Reading a nanobody interface on a GrdX family protein

An aspartate on a helix marks this site on the target, a GrdX family protein from Phoenicibacter congonensis. The binder is a 113-residue nanobody. All structures and effects on binding here are a prediction model's estimates, and none is measured.

Target sequence: MQTWGFAVSVEGGEMKKFKIITNNPRVRDTYQDEYEVVFLDVTIKEIMQTVRDLCAEGYELLTHPLSGSVKPGETPYKSVLVSQHKGQTTDINGYRLAESAMSACDKFAPMHKDWSPGVLDDFQLVDYTLISSGIESAIA

Starting nanobody: QVQLQESGGGLVQAGGSLRLSCAASGNIDSFALMGWYRQAPGKEREFVAAILPSGSALYADSVKGRFTISRDNAKNTVYLQMNSLKPEDTAVYYCASELSTYWGQGTQVTVSS

The predicted pose of the binder on its target:
Amino acid sequence: MQTWGFAVSVEGGEMKKFKIITNNPRVRDTYQDEYEVVFLDVTIKEIMQTVRDLCAEGYELLTHPLSGSVKPGETPYKSVLVSQHKGQTTDINGYRLAESAMSACDKFAPMHKDWSPGVLDDFQLVDYTLISSGIESAIA
Amino acid sequence: QVQLQESGGGLVQAGGSLRLSCAASGNIDSFALMGWYRQAPGKEREFVAAILPSGSALYADSVKGRFTISRDNAKNTVYLQMNSLKPEDTAVYYCASELSTYWGQGTQVTVSS
């Protein structure tokens, strides 16, 4: 079924706080009262650009940006977790993953379609399911 | 902790311009990701613009080409230049640091006719 696991583990003796970075309104609406949600009504590439820049500042990417088997051009939605606060050094692995995701967006951009509302709801649900699993792992 | 104060709102005719300012004080490390959101009466708060740590700007589709976000790091101030204003831009505009951690109290923008 799923071919991806989440690549980033949460470390430490206490549950690590995180922010949710998302363009998915279902994720925003579900989690905004419970967690810090950074909602940006922007493209997947722009979500990844934000994540890359945060990693360069020292924020840690806690989930794999290309979770599941879906290519960037096959859905308009993406959610990721990053650490609540920046650390002392660049998260080099997170930075590279985000840049790889941005490059994939460029390669598959022509696959964009005019999605119906029902298809958009389905894509929102898929992304929500993936990030919900990532959140469960981060708080375990 | 960070305190954010918006200013520059007001009443303007459609097609007009306004410049919003957001002065930030406190922990400068929380100034890495700044942006603007807006909320019209009876609607959910929506994203308007963000300025990334690299200095690059992101915009919602509804404001692209009309709004420009910029930052003056020496003054810890973020600006939103709003041109070609439409009645649909009427809202309370909020500045946010790290886009979810700290919020200002908002400044009203009203675009008439």
């Amino acid at each position: 079924m799923q071919t991806w696991g989440f690549a980033v583990s949460v470390e430490g003796g206490e549950m690590k706080k995180f922010k949710i970075i998302t363009n998915n309104p279902r994720v925003r609406d579900t989690y905004q009262d419970e967690y810090e949600v950074v909602f940006l009504d922007v493209t997947i590439k722009e979500i990844m650009q934000t994540v890359r820049d945060l990693c360069a500042e020292g924020y840690e990417l806690l989930t794999h940006p290309l979770s599941g088997s879906v290519k960037p051009g096959e859905t308009p939605y993406k959610s990721v977790l990053v650490s609540q606060h920046k650390g002392q050094t660049t998260d080099i692995n997170g930075y590279r993953l985000a840049e790889s995701a941005m490059s994939a967006c460029d390669k598959f951009a022509p696959m964009h379609k005019d999605w119906s509302p029902g298809v958009l709801d389905d894509f929102q649900l898929v992304d929500y399911t993936l990030i919900s699993s990532g959140i469960e792992s981060a708080i375990a | 902790q960070v305190q954010l104060q918006e200013s520059g709102g007001g009443l303007v005719q459609a097609g007009g311009s306004l410049r919003l300012s957001c002065a930030a004080s406190g922990n400068i490390d929380s100034f890495a990701l700044m942006g603007w959101y807006r909320q019209a009466p009876g609607k959910e708060r929506e994203f308007v613009a963000a300025i990334l740590p690299s200095g690059s700007a992101l915009y919602a589709d509804s404001v692209k080409g009309r709004f420009t976000i910029s930052r003056d790091n020496a003054k810890n101030t973020v600006y939103l230049q709003m041109n070609s204003l439409k009645p649909e831009d009427t809202a309370v505009y909020y500045c946010a640091s790290e886009l979810s951690t700290y919020w200002g109290q908002g400044t009203q923008v009203t675009v008439s006719s």

Numbering is sequential along each chain, with no antibody scheme. The aspartate is target Asp53, which the nanobody's CDR2 loop meets at the outset. The nanobody's framework lies against target residues 39 to 42, and its CDR3 reaches target Lys19, Glu36 and Val38. Each round makes swaps in the best nanobody so far, called the reference, and is judged against it.

1. Q: What follows from leucine 58 to threonine in CDR2, with leucine 99 to aspartate and serine 100 to aspartate in CDR3? A: Binding is predicted to weaken greatly, and no reliable pose emerges. In the reference, Leu58 rests against target Glu46 and Leu99 against target Val38, while Ser100 only grazes the strand. Trading hydrophobic side chains for polar ones may cost packing, but the three swaps cannot be judged separately.

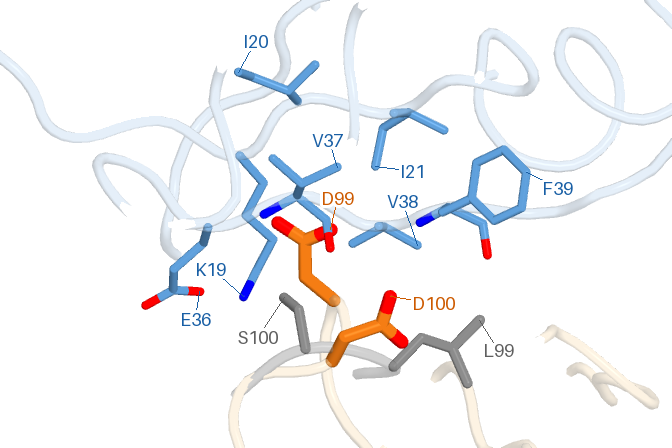
Aspartates 99 and 100 overlaid on the earlier pose near target Lys19 and Val38, with old side chains gray, new ones orange and target residues blue. Throughout, dashed lines are the polar contacts of just the one model drawn; only those that persist from model to model count as bonds in the text.

2. Q: How does the design fare with leucine 52 to tyrosine in CDR2 and threonine 101 to tyrosine in CDR3? A: It is far inferior by the score, with no dependable placement. The reference's Leu52 fits against target Gln49, Thr50 and Asp53, and its Thr101 hydrogen-bonds to target Lys19 and Glu36. Large rings might crowd either spot.

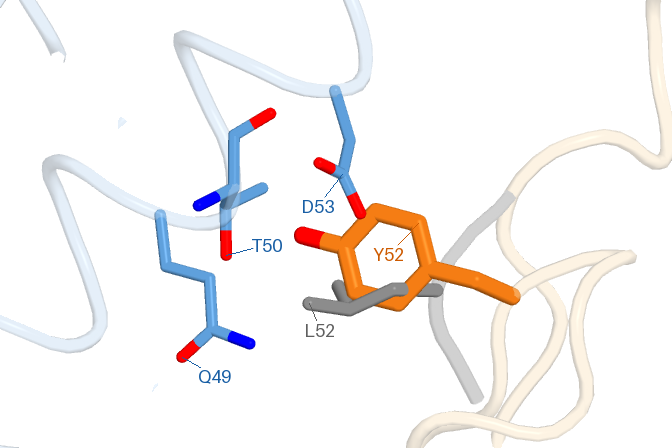
Leucine 52 to tyrosine, overlaid on the earlier pose by target Gln49, Thr50 and Asp53.

3. Q: What do glutamate 98 to glutamine and serine 100 to glycine do in CDR3? A: The predicted effect is strongly negative, and the pose becomes uncertain. Both original residues merely brush the target around Val38, so their contacts do not explain this. Glycine could make the loop too flexible.

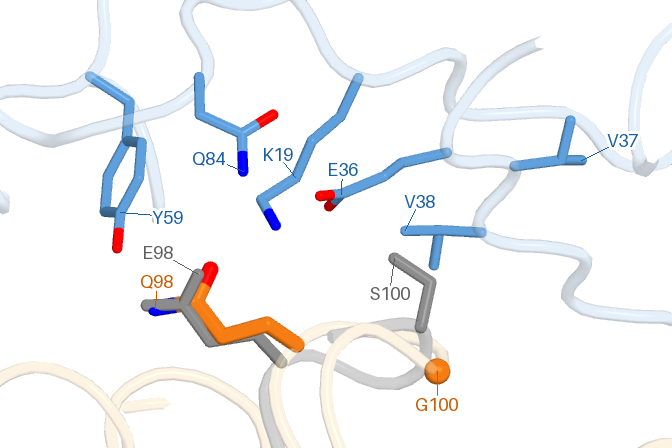
Glutamine 98 and glycine 100, overlaid on the earlier pose near target Lys19 and Val38.

4. Q: What comes of leucine 33 to serine in CDR1, serine 54 to threonine and leucine 99 to phenylalanine? A: Affinity is expected to fall, and the nanobody docks differently. Ser33 hydrogen-bonds to target Tyr95 and Glu99, whereas leucine skimmed target Thr50. The nanobody's Phe99 lies against target Glu99, Met102 and Ser103, away from Val38. Its Thr54 has no lasting contact, whereas serine bonded to target Asp53. The new contacts apparently fail to replace the old ones.

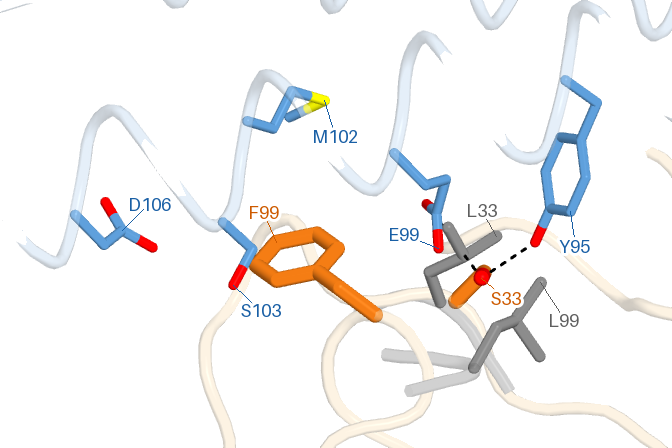
Phenylalanine 99 and serine 33 near target Tyr95, Glu99 and Met102, with the old binder overlaid on the new pose.

5. Q: What is the effect of leucine 99 to methionine with serine 100 to alanine? A: The pair is predicted to strengthen binding greatly and becomes the reference. Whereas leucine touched target Val38, Met99 nestles against target Lys19, Leu54 and Tyr59, and its backbone hydrogen-bonds to that lysine. Ala100 makes no steady contact, and the nanobody's Leu33 settles against target Thr50. Methionine's flexible, unbranched chain plausibly suits this largely nonpolar patch, though alanine may help by shaping the loop.

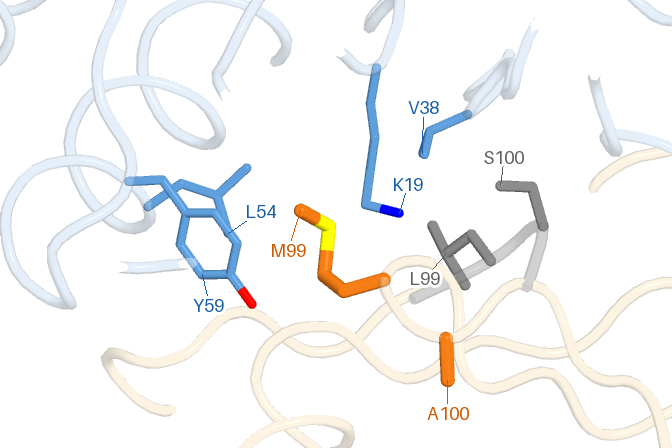
Methionine 99 and alanine 100 near target Lys19, Leu54 and Tyr59, with the old binder overlaid on the new pose.

6. Q: How do alanine 32 to phenylalanine in CDR1 and serine 56 to asparagine in CDR2 compare? A: By the score, the variant is far inferior. Phe32 presses on target Leu54 and Tyr59, where alanine scarcely reached the leucine, and position 56 remains peripheral. The nanobody's Met99 loses its backbone bond to target Lys19, although its Glu98 and Thr101 gain bonds there. The ring may compete with methionine for the same patch.

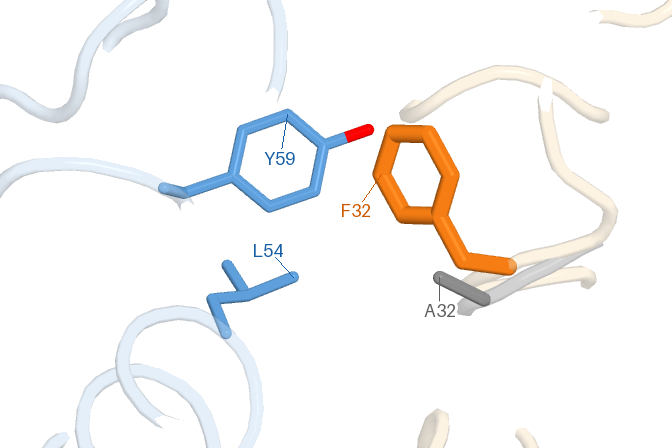
Alanine 32 to phenylalanine beside target Leu54 and Tyr59.

7. Q: What happens with leucine 33 to tyrosine, leucine 52 to serine and proline 53 to lysine? A: A large loss of affinity is expected, with no trustworthy pose. All three original residues lean on the target helix: Leu33 on Thr50, Leu52 on Gln49, Thr50 and Asp53, and Pro53 on Asp53 and Glu57. Lysine might seem a good match for those acids, but any benefit is hidden by the combined change in shape.

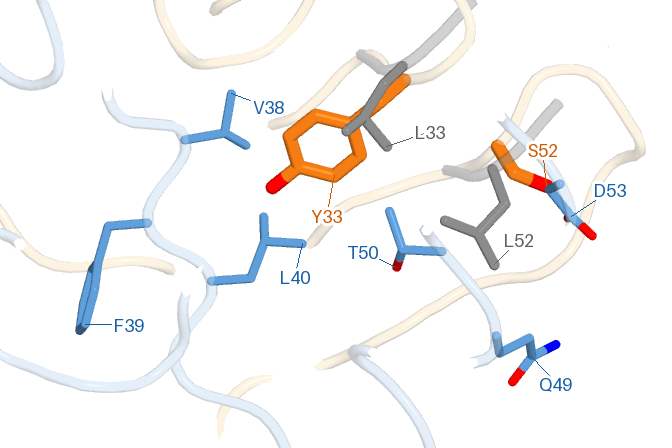
Tyrosine 33 and serine 52, overlaid on the earlier pose near target Leu40, Thr50 and Asp53.

8. Q: Where do leucine 52 to phenylalanine and serine 54 to aspartate lead? A: Predicted binding weakens sharply, and no convincing complex forms. The reference's Ser54 bonds to target Asp53 through both backbone and side chain. An aspartate there would bring two negative charges together, while phenylalanine adds bulk where Leu52 meets the helix.

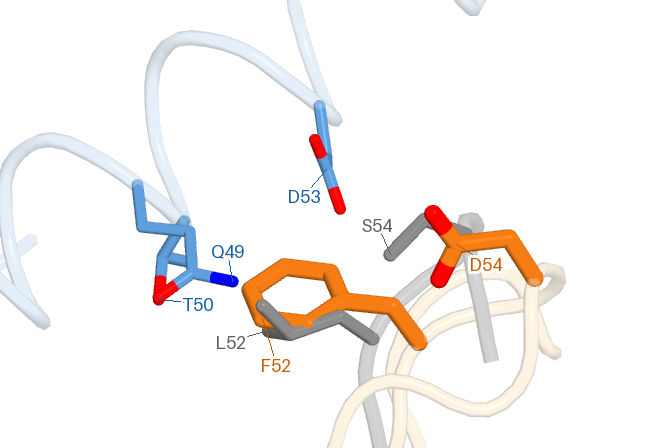
Phenylalanine 52 and aspartate 54, overlaid on the earlier pose by target Thr50 and Asp53.

9. Q: What results from leucine 52 to tyrosine, serine 54 to asparagine and glutamate 98 to isoleucine? A: The predicted effect is heavily negative. Tyr52 gains a hydrogen bond to target Thr50, and Ile98 touches target Val38 as glutamate did. However, Asn54 loses serine's hold on target Asp53, and the nanobody's Leu33 and Pro53 lose their helix contacts. The ring may be propping its neighbours away from the surface.

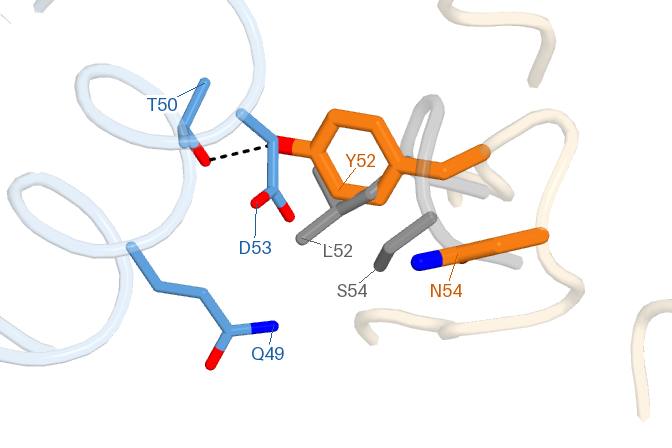
Tyrosine 52 and asparagine 54 by target Gln49, Thr50 and Asp53.

10. Q: And leucine 52 to tyrosine alongside aspartate 29 to serine in CDR1 and glutamate 98 to proline? A: This design is much inferior by the score. Ser29 gives up aspartate's salt bridge to target Lys86, while Pro98 stays against target Val38. Tyr52 again bonds to target Thr50, and the nanobody's Leu33 again leaves that residue, this time for target Leu40. The repetition suggests that tyrosine displaces Leu33, without proving that this causes the decline.

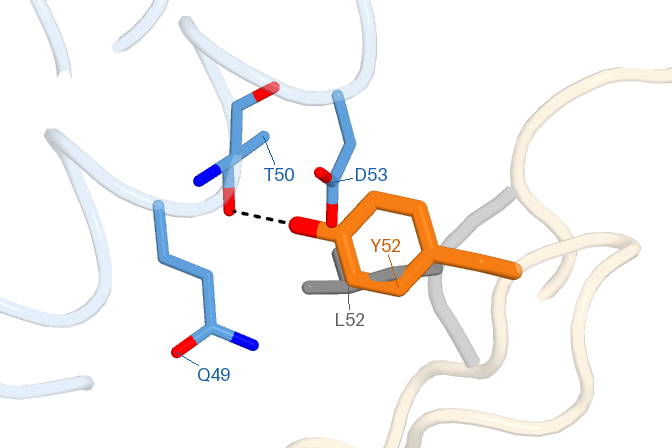
Leucine 52 to tyrosine facing target Gln49, Thr50 and Asp53.

11. Q: What do leucine 58 to arginine and tyrosine 102 to leucine in CDR3 bring? A: They are expected to reduce affinity severely, leaving the pose unresolved. The reference's Leu58 lies against target Val42 and Glu46, and its Tyr102 has no consistent contact. Arginine could in principle pair with the glutamate, but nonpolar packing may matter more here. The tyrosine could also be supporting its own loop.

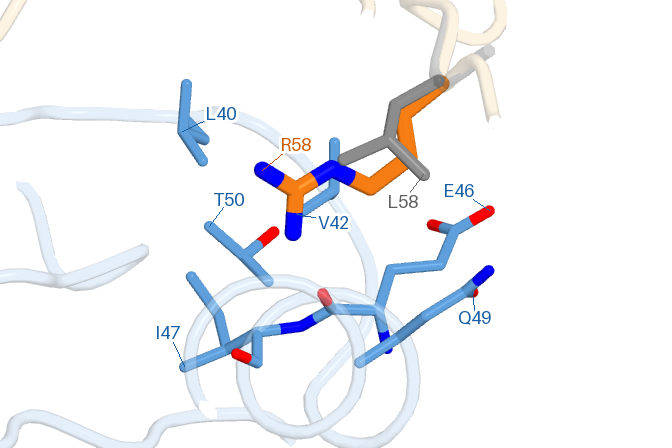
Leucine 58 to arginine, overlaid on the earlier pose near target Val42 and Glu46.

12. Q: How about leucine 52 to asparagine, serine 54 to arginine and threonine 101 to arginine? A: The score ranks this as far inferior, and the nanobody finds no reliable placement. The swaps replace Leu52's helix packing, Ser54's bonds to target Asp53 and Thr101's contact with target Glu36. Both arginines would be near acids, but they may be too long for spots that held short side chains.

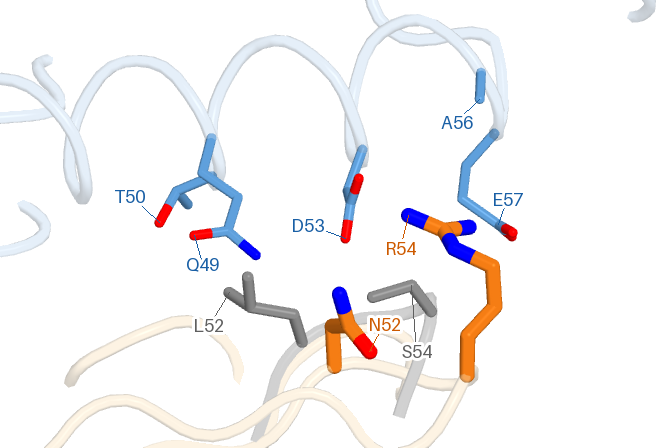
Asparagine 52 and arginine 54, overlaid on the earlier pose near target Asp53 and Glu57.

13. Q: What follows proline 53 to tyrosine, methionine 99 to aspartate and threonine 101 to glutamine? A: Much weaker binding is predicted, without a credible pose. Aspartate cannot reproduce methionine's nonpolar contact with target Leu54 and Tyr59, which is one likely cost. The other swaps disturb Pro53's seat on the target helix and Thr101's contact with target Glu36.

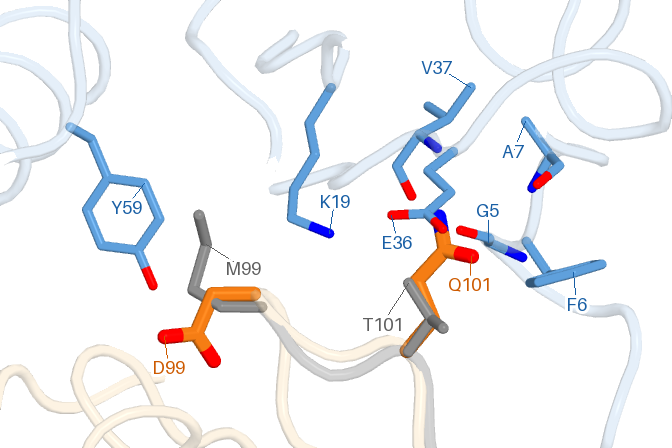
Aspartate 99 and glutamine 101, overlaid on the earlier pose near target Lys19, Glu36 and Tyr59.

14. Q: What is the effect of leucine 52 to threonine, glutamate 98 to leucine and alanine 100 to glutamate? A: The set is expected to enhance affinity and becomes the reference. Thr52 covers less helix than leucine but hydrogen-bonds to target Asp53. Leu98 offers target Val38 a nonpolar partner, and Glu100, replacing an unengaged alanine, just brushes target Lys19 and Tyr59. The nanobody's Ser56 gains a bond to target Gln49, and its Ala32 meets target Tyr59. Meanwhile its Asp29 leaves target Lys86, and target Asp53 loses Pro53's packing and Ser54's backbone bond. Better matched chemistry at 52 and 98 may outweigh these losses, though no swap is isolated.

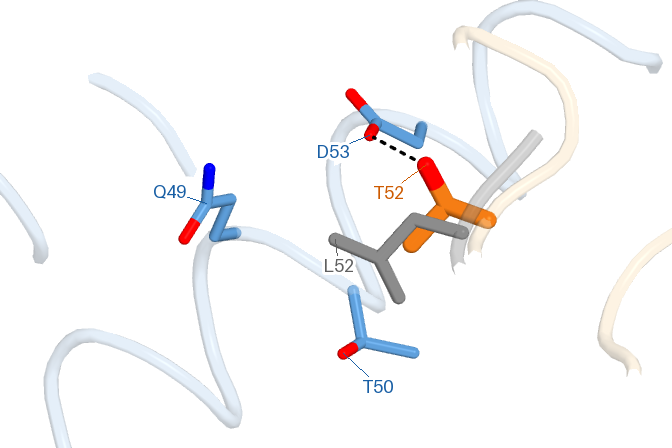
Leucine 52 to threonine by target Gln49, Thr50 and Asp53.

15. Q: What do serine 54 to asparagine and serine 56 to histidine do? A: The predicted effect is about neutral, so the reference stays. Asn54 keeps a hydrogen bond to target Asp53, and His56 keeps the one to target Gln49 while dropping serine's bond to the aspartate. Asparagine lost contact in round 9, so its fit probably depends on its neighbours.

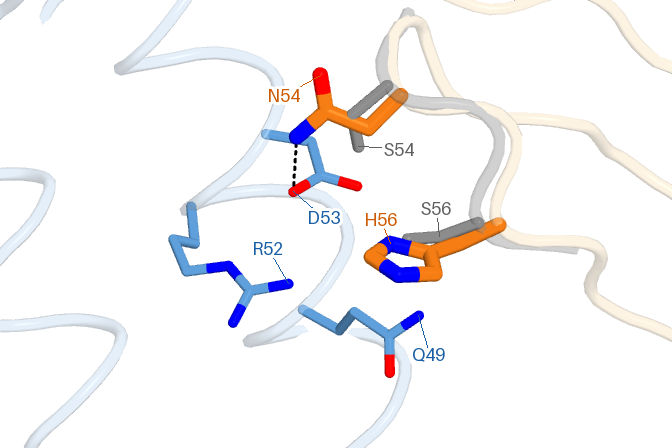
Histidine 56 and asparagine 54 near target Gln49, Arg52 and Asp53.

16. Q: What comes of serine 30 to asparagine in CDR1 and serine 56 to glycine? A: Expected affinity is essentially unchanged, and the reference is kept. Position 30 only skims target Lys86 either way. Gly56 gives up serine's bonds to target Gln49 and Asp53, suggesting that these contribute little.

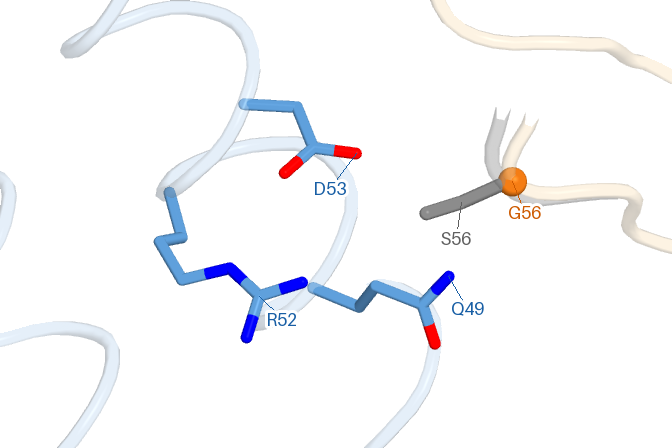
Serine 56 to glycine near target Gln49, Arg52 and Asp53.

17. Q: How does the design fare with alanine 32 to leucine, serine 56 to proline and leucine 58 to aspartate? A: Binding is predicted to weaken greatly, and the pose shifts. Leu32 still touches target Tyr59, but Pro56 moves from target Gln49 to Glu46. Asp58 leaves that glutamate and bonds to the backbone of target Asp41, close to its like charge. In the framework, Tyr37 loses its bond to target Phe39, and Phe47 parts from target Leu40 and Asp41. Charge repulsion and a stiffened loop could both contribute.

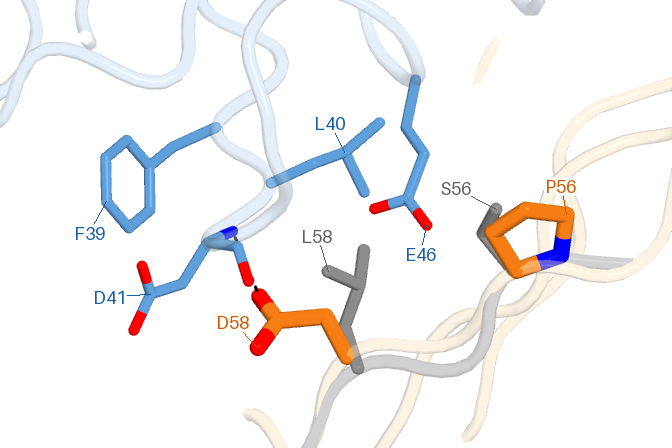
Aspartate 58 and proline 56 near target Leu40, Asp41 and Glu46, with the old binder overlaid on the new pose.

The best design is that of round 14, carrying Thr52, Leu98, Met99 and Glu100. It is far superior to the start by the score, and its interface is predicted with confidence.

Final nanobody: QVQLQESGGGLVQAGGSLRLSCAASGNIDSFALMGWYRQAPGKEREFVAAITPSGSALYADSVKGRFTISRDNAKNTVYLQMNSLKPEDTAVYYCASLMETYWGQGTQVTVSS

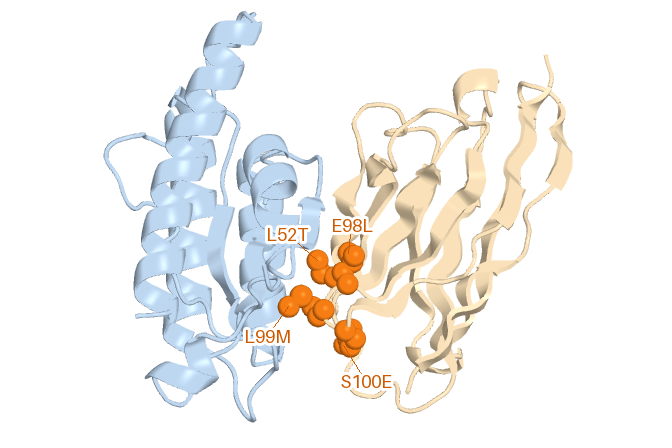
The whole final complex, with the target pale blue, the binder pale orange and side chains that differ from the start as orange spheres.

The predictions favor three areas of contact. At the target helix, they favor compact hydrogen-bonding side chains facing Asp53, namely the nanobody's threonine 52 and serine or asparagine 54, supported by its Leu33 and Pro53. Position 56 is more forgiving, accepting histidine or glycine. In CDR3, they favor methionine 99 against target Lys19, Leu54 and Tyr59, leucine 98 against target Val38, and threonine 101 bonding to target Lys19. Along the target's residues 39 to 46, they favor keeping the nanobody's Tyr37 bonded to the Phe39 backbone, its aromatic Phe47 over Leu40 to Val42, and its Leu58 against Glu46.

The predictions disfavor aromatic rings at nanobody position 52, bulk at 32, charges at 54, aspartate at 99 and polar replacements at 58. Each was tried only alongside other swaps, so these cautions remain inferences.